Client: What is the target, and where is its site?

Consultant: It is YdaS, the antitoxin of the Pseudoalteromonas YdaST toxin-antitoxin system. The site is a largely helical surface with adjoining loops.

Client: Here is the target: MIILEICPPSKKLYNTVRAAYAFKGDSLNKACEKIGVAPQNARQALHGAWAGEKAKQCVDQILEDCGLNSQGV

And the starting nanobody: EVQLVESGGGLVQTGDSLRLSCAASGSTSGISIMAWFRQAPGKQRELVARVQSGEPPLYADFAKVRFTISRDTAKQTVYLQMSSLRPEDTAVYYCAVRAGLDAYWGQGTQVTVSS

This is the structural model for those sequences.
């Protein structure tokens, strides 16, 4: 994940994801419903408060959904 | 960093038109998206419209017919032309831009539409 090399899970990453959704007219909470992720898990994973392989998969799914994964290249 | 200055807000009557402007200055070469948001009292801030290079403008449903977003890239300025204004359009309108991972927000300009 190119974006995670320069912005690891942190408050910055969380705010970056929220901005990405806002500029699409969406929100992290609404997007979580669409992709089947619990909003609180998404928030914890993006902040880095939840770690491990499942948390990484959650972050990767969100970054792909909001378009940051492709923008990082 | 990017500084944003909104202008053009004010008090108008139902049916009036109003044009908002937002000038970007500072490190503007990295700006990829320019947008307008609005926040009415007691409501969450919501996207009104955005422009992104190489893409058609994106509008919220309430804005599709009555509002037009445009950009003057040479002046690094984004506009929102609002027509047929209604009392429910009353809000603080914010200019916003994305540059890389960062988002920058203006101070907001008040639009008040009286009946």
């Amino acid at each position: 994940m190119i974006i995670l090399e320069i912005c690891p899970p942190s408050k910055k990453l969380y705010n970056t994801v929220r901005a990405a959704y806002a500029f699409k007219g969406d929100s992290l909470n609404k997007a979580c419903e669409k992709i089947g992720v619990a909003p609180q898990n998404a928030r914890q994973a993006l902040h880095g408060a939840w770690a491990g392989e499942k948390a990484k998969q959650c972050v990767d799914q969100i970054l792909e959904d909001c378009g940051l994964n492709s923008q990082g290249v | 960093e990017v500084q944003l200055v909104e202008s053009g807000g004010g008090l108008v009557q139902t049916g009036d038109s109003l044009r908002l402007s937002c000038a970007a200055s500072g490190s503007t070469s990295g700006i990829s998206i320019m947008a307008w948001f609005r926040q009415a009292p007691g409501k969450q801030r919501e996207l009104v419209a955005r422009v992104q290079s190489g893409e058609p403008p994106l509008y919220a449903d309430f804005a599709k017919v009555r509002f037009t977003i445009s950009r003057d890239t040479a002046k690094q300025t984004v506009y929102l032309q609002m027509s047929s204004l209604r009392p429910e359009d009353t809000a603080v309108y914010y200019c916003a831009v994305r540059a890389g991972l960062d988002a920058y927000w203006g101070q907001g300009t008040q639009v008040t539409v009286s009946s």

How do they meet?

Consultant: Every structure and binding outcome here is computed rather than measured. With each chain numbered sequentially, binder I33, A35, F37, A96 and R98 surround target F23, while binder R50 hydrogen-bonds to its backbone. In CDR3, L101 rests against target I3, I6 and T16, and D102 forms a salt bridge with target K12.

Client: What happens with A35L in CDR1, R50I in CDR2 and A96V in CDR3?

Consultant: A large predicted loss, with no reliable pose. Both alanines beside target F23 grow, and arginine's hydrogen-bonding group disappears. Crowding or the missing bond could be responsible.

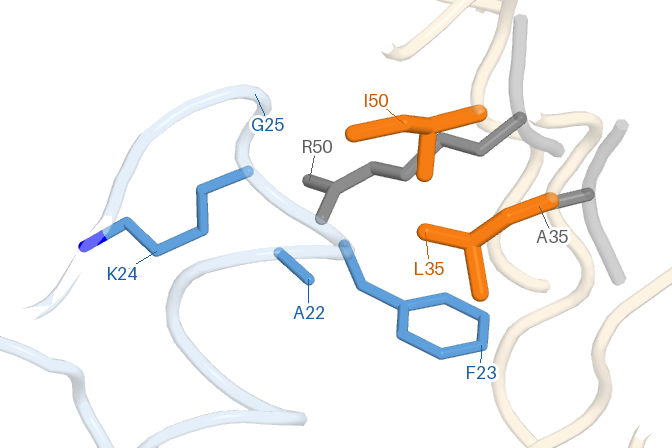
R50I and A35L on the starting pose near target A22, F23, K24 and G25, with old side chains gray, new ones orange and target residues blue. Throughout, dashed lines are the polar contacts of just the one model drawn; the text counts only contacts that most of the models share.

Client: And R98M alone, in CDR3?

Consultant: It ranks better and becomes the parent sequence. Arginine touches target A20 and F23; methionine keeps only F23. An uncharged side chain probably suits this nonpolar patch better.

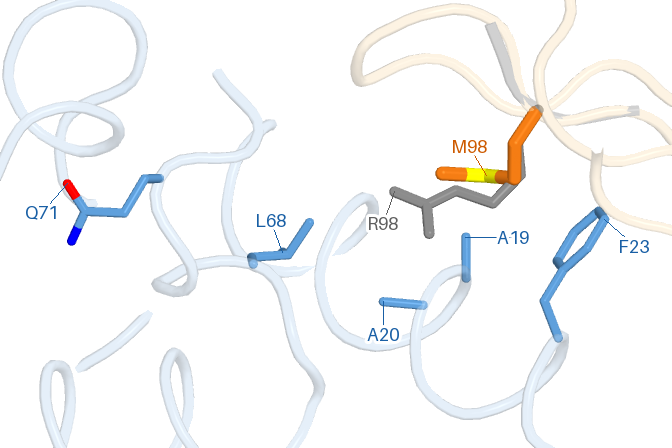
R98M beside target A19, A20, F23, L68 and Q71.

Client: What about Q52R and E55R in CDR2, with M98F?

Consultant: A predicted gain, so all three carry forward. Phenylalanine keeps target F23 and adds A19 and L68, plausibly filling the patch more fully. Binder R52 hydrogen-bonds to the backbone of target V73, where glutamine has no lasting contact. Position 55 has none before or after. No single substitution can take the credit.

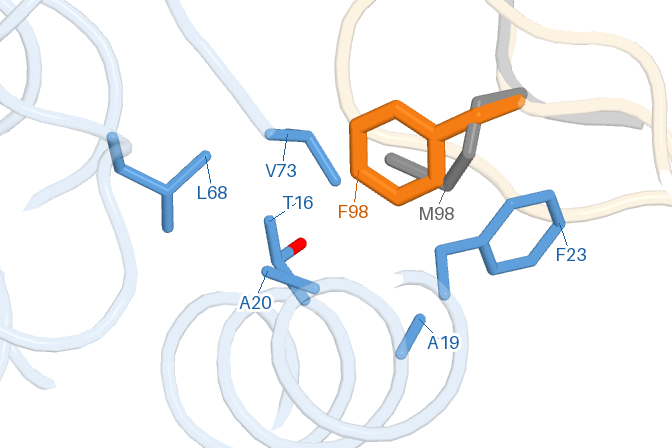
M98F among target T16, A19, A20, F23, L68 and V73.

Client: How do I33S, L58I and L101M fare, one in each CDR?

Consultant: They rank far worse, and the complex becomes uncertain. In the parent, I33 touches target F23 and V73, L58 meets target K24, and L101 lies against target I3, I6, C7 and T16. Shrinking or reshaping these hydrophobic side chains may loosen the fit.

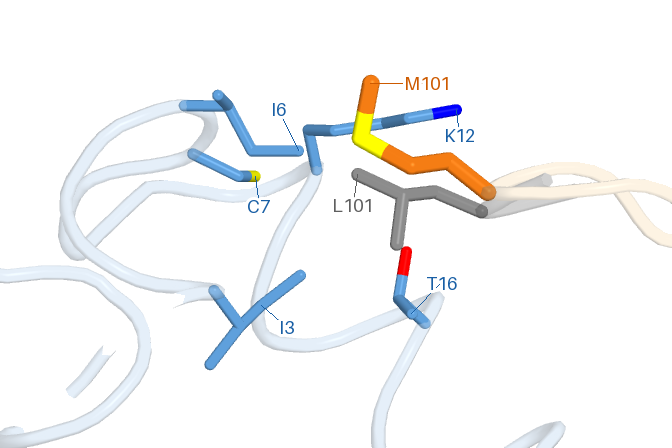
L101M on the parent's pose, near target I3, I6, C7, K12 and T16.

Client: Next, R52Q, L58F and D102L?

Consultant: The predicted loss is large, and no dependable pose emerges. The step removes the arginine bonded to target V73, adds bulk beside target K24, and takes away the charge paired with target K12. Any of these might matter.

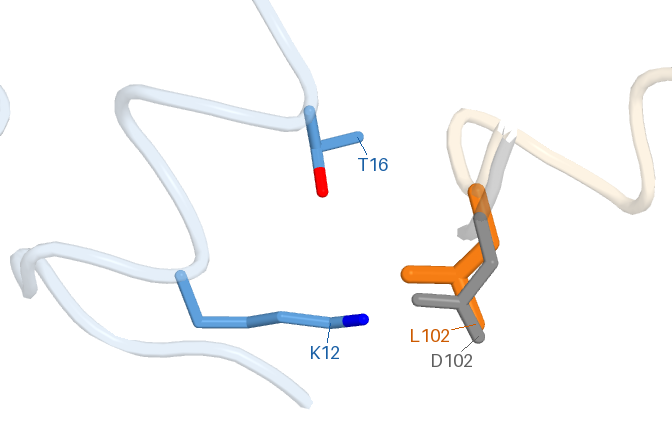
D102L on the parent's pose, near target K12 and T16.

Client: What of R50L, R52F and F98W?

Consultant: That variant ranks far worse and cannot be placed reliably. Leucine and phenylalanine side chains cannot replace the arginines' hydrogen bonds to the target backbone at F23 and V73. Tryptophan may also be too large for the space by target A19, F23 and L68.

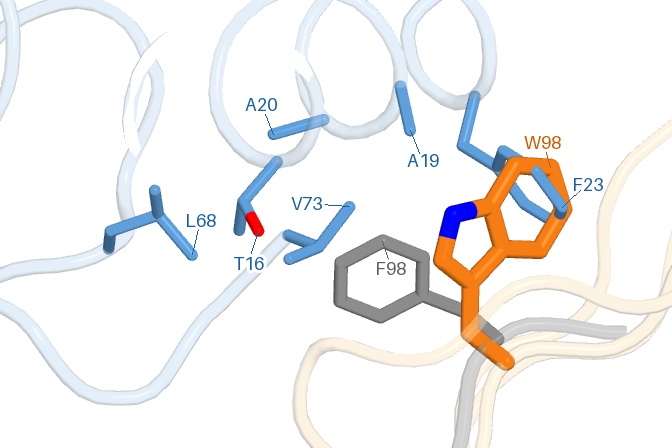
F98W on the parent's pose, among target T16, A19, A20, F23, L68 and V73.

Client: And T28I, in CDR1?

Consultant: The ranking is essentially unchanged, so the parent sequence stays. Neither threonine nor isoleucine makes lasting contact with the target.

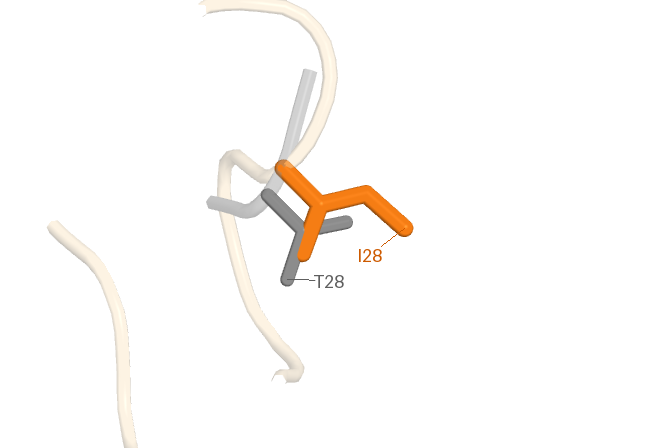
T28I, with no target residue close enough to draw.

Client: What about T28I with G30S in CDR1 and A99M in CDR3?

Consultant: Together they rank better and form the new parent sequence. None of these positions steadily touches the target before or after, so their contacts do not explain the gain. Since T28I alone is neutral, the other substitutions or the combination presumably matter.

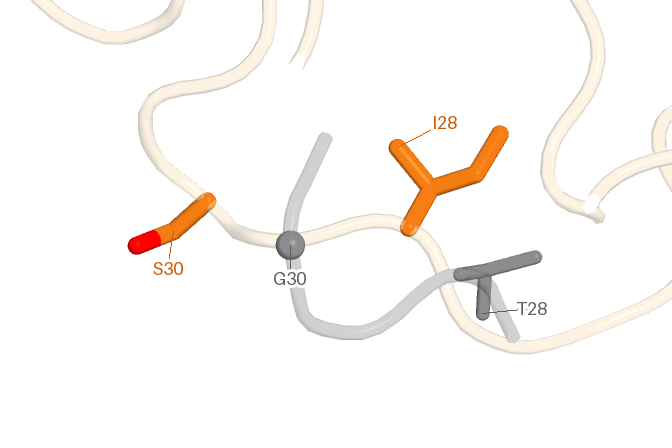
T28I and G30S, with no target residue within drawing range.

Client: How about R52N, with L101H and A103W in CDR3?

Consultant: A large predicted loss follows, leaving no trustworthy pose. In this parent, R52 bonds to the backbone of target Q71, and A103 grazes target A19 and F23. Asparagine may fall short, tryptophan may crowd the helix, and histidine brings polarity to leucine's hydrophobic patch.

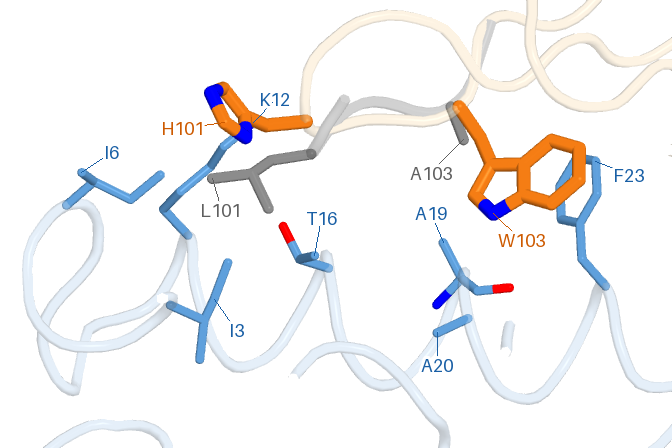
L101H and A103W on the parent's pose, near target I3, I6, K12, T16, A19, A20 and F23.

Client: What does I33E do alone?

Consultant: It ranks far worse. Glutamate still touches target F23 but loses isoleucine's contact with V73. Binder R50 and F98 also lose target V73, and framework W105 loses target F23. A charge in this nonpolar cluster seems to unsettle its neighbours too.

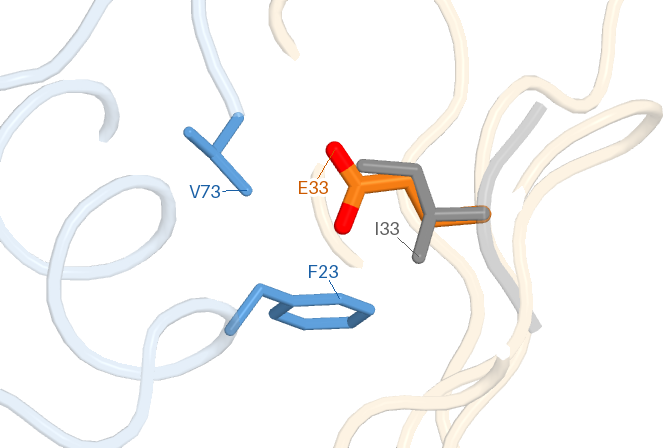
I33E beside target F23 and V73.

Client: And R55S?

Consultant: This step ranks worse. Arginine only brushes target Q71, and serine has no stable contact, but binder R50 also loses its bond to target V73. The longer, positive side chain may help hold the target's C-terminal tail in place.

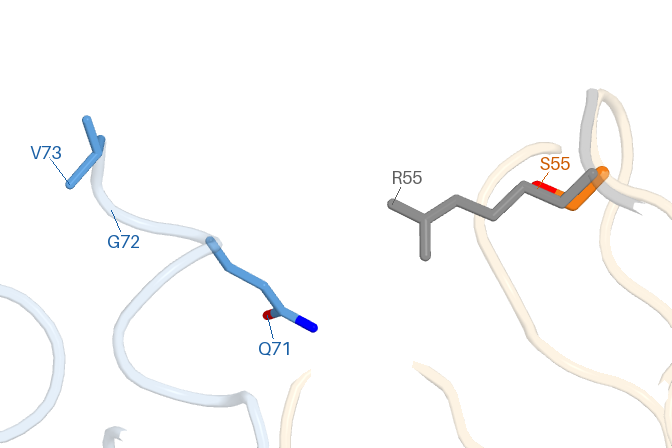
R55S near target Q71, G72 and V73.

Client: What comes of R50D, L101G and A103E?

Consultant: A large predicted loss, without a credible pose. Aspartate reverses the charge that faces the target backbone at F23 and V73, glycine removes the side chain covering target I3 and I6, and glutamate adds charge near target A19. Each is a plausible cause.

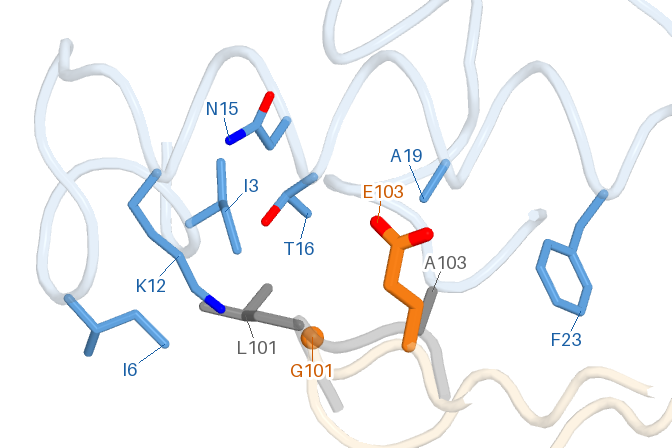
L101G and A103E on the parent's pose, near target I3, I6, K12, N15, T16, A19 and F23.

Client: Then R55Y, L101E and D102E?

Consultant: These rank far worse, with the placement unresolved. Glutamate at 102 could in principle still pair with target K12, but at 101 it would put charge against target I3 and I6. The arginine near target Q71 goes too, so the effects cannot be separated.

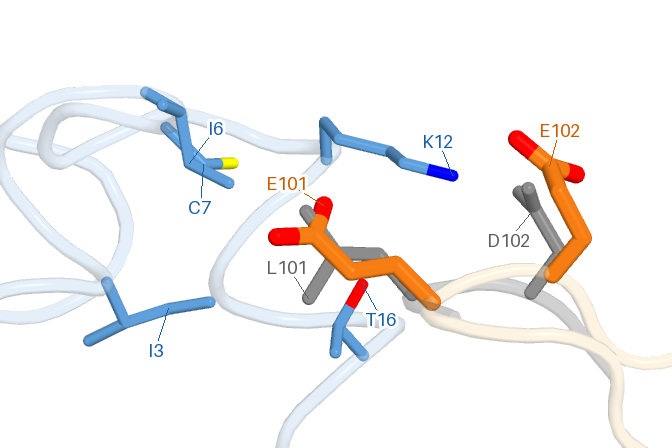
L101E and D102E on the parent's pose, near target I3, I6, C7, K12 and T16.

Client: How does R50S do by itself?

Consultant: It brings a large predicted loss. Serine still hydrogen-bonds to the backbone of target F23, but not V73. The pose shifts, and binder I33 and F98 lose target V73 as well. Arginine's reach apparently lets it bridge the helix and the tail.

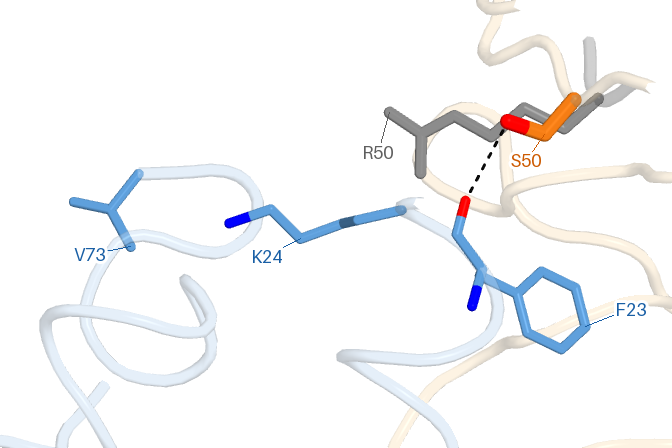
R50S beside target F23, K24 and V73.

Client: What about R55L, with A96Y and V97M in CDR3?

Consultant: The combination ranks far worse and yields no convincing complex. Binder A96 sits against target F23, where tyrosine may not fit. Binder V97 and R55 only skim target F23 and Q71 respectively, though replacing them may contribute.

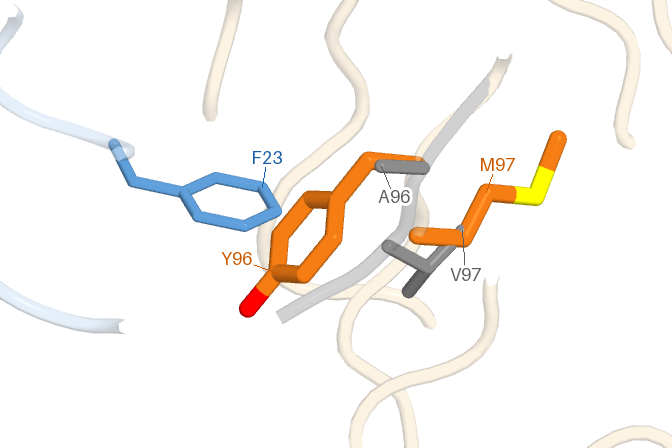
A96Y and V97M on the parent's pose, beside target F23.

Client: And R55H, L101N and A103I?

Consultant: The predicted loss is large, and the pose is uncertain. Polar asparagine probably suits target I3 and I6 less well than leucine does. The other substitutions alter light contacts with target Q71, A19 and F23, and may share the blame.

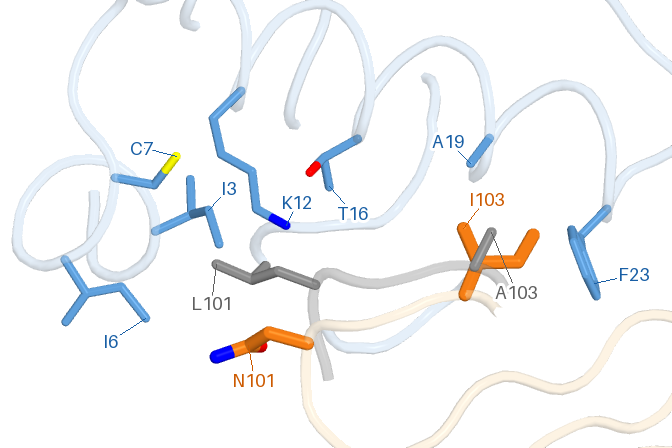
L101N and A103I on the parent's pose, near target I3, I6, C7, K12, T16, A19 and F23.

Client: Which design is best overall?

Consultant: The one carrying T28I, G30S, Q52R, E55R, R98F and A99M. It ranks far better than the start, with a confidently predicted interface: EVQLVESGGGLVQTGDSLRLSCAASGSISSISIMAWFRQAPGKQRELVARVRSGRPPLYADFAKVRFTISRDTAKQTVYLQMSSLRPEDTAVYYCAVFMGLDAYWGQGTQVTVSS

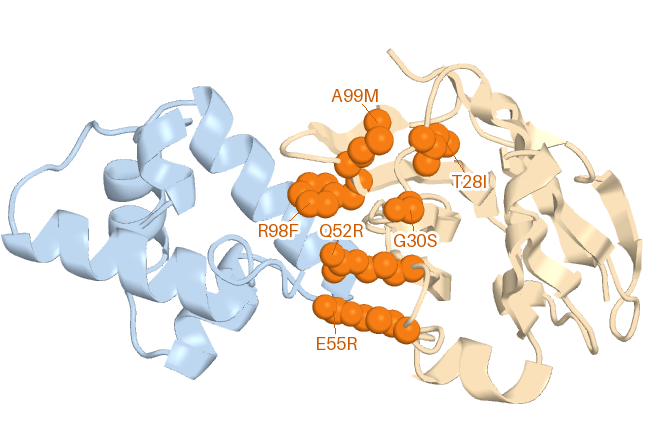
The whole final complex, with the target pale blue, the binder pale orange and side chains that differ from the start as orange spheres.

Client: So what does this target want from a binder?

Consultant: The predictions favor a nonpolar enclosure for target F23, built from binder I33, F37, F98 and W105, with small alanines at 35 and 96. They favor arginine at 50, bridging the target backbone at F23 and V73, and arginines at 52 and 55 toward the tail. The best design also keeps L101 on the patch around target I3 and I6, and D102 opposite target K12.

Single substitutions argue against glutamate at binder position 33, arginine at 98, and serine at 50 or 55. Added bulk at 35, 96 or 103 and replacement of L101 or D102 also look unfavorable, though that evidence comes only from combined substitutions.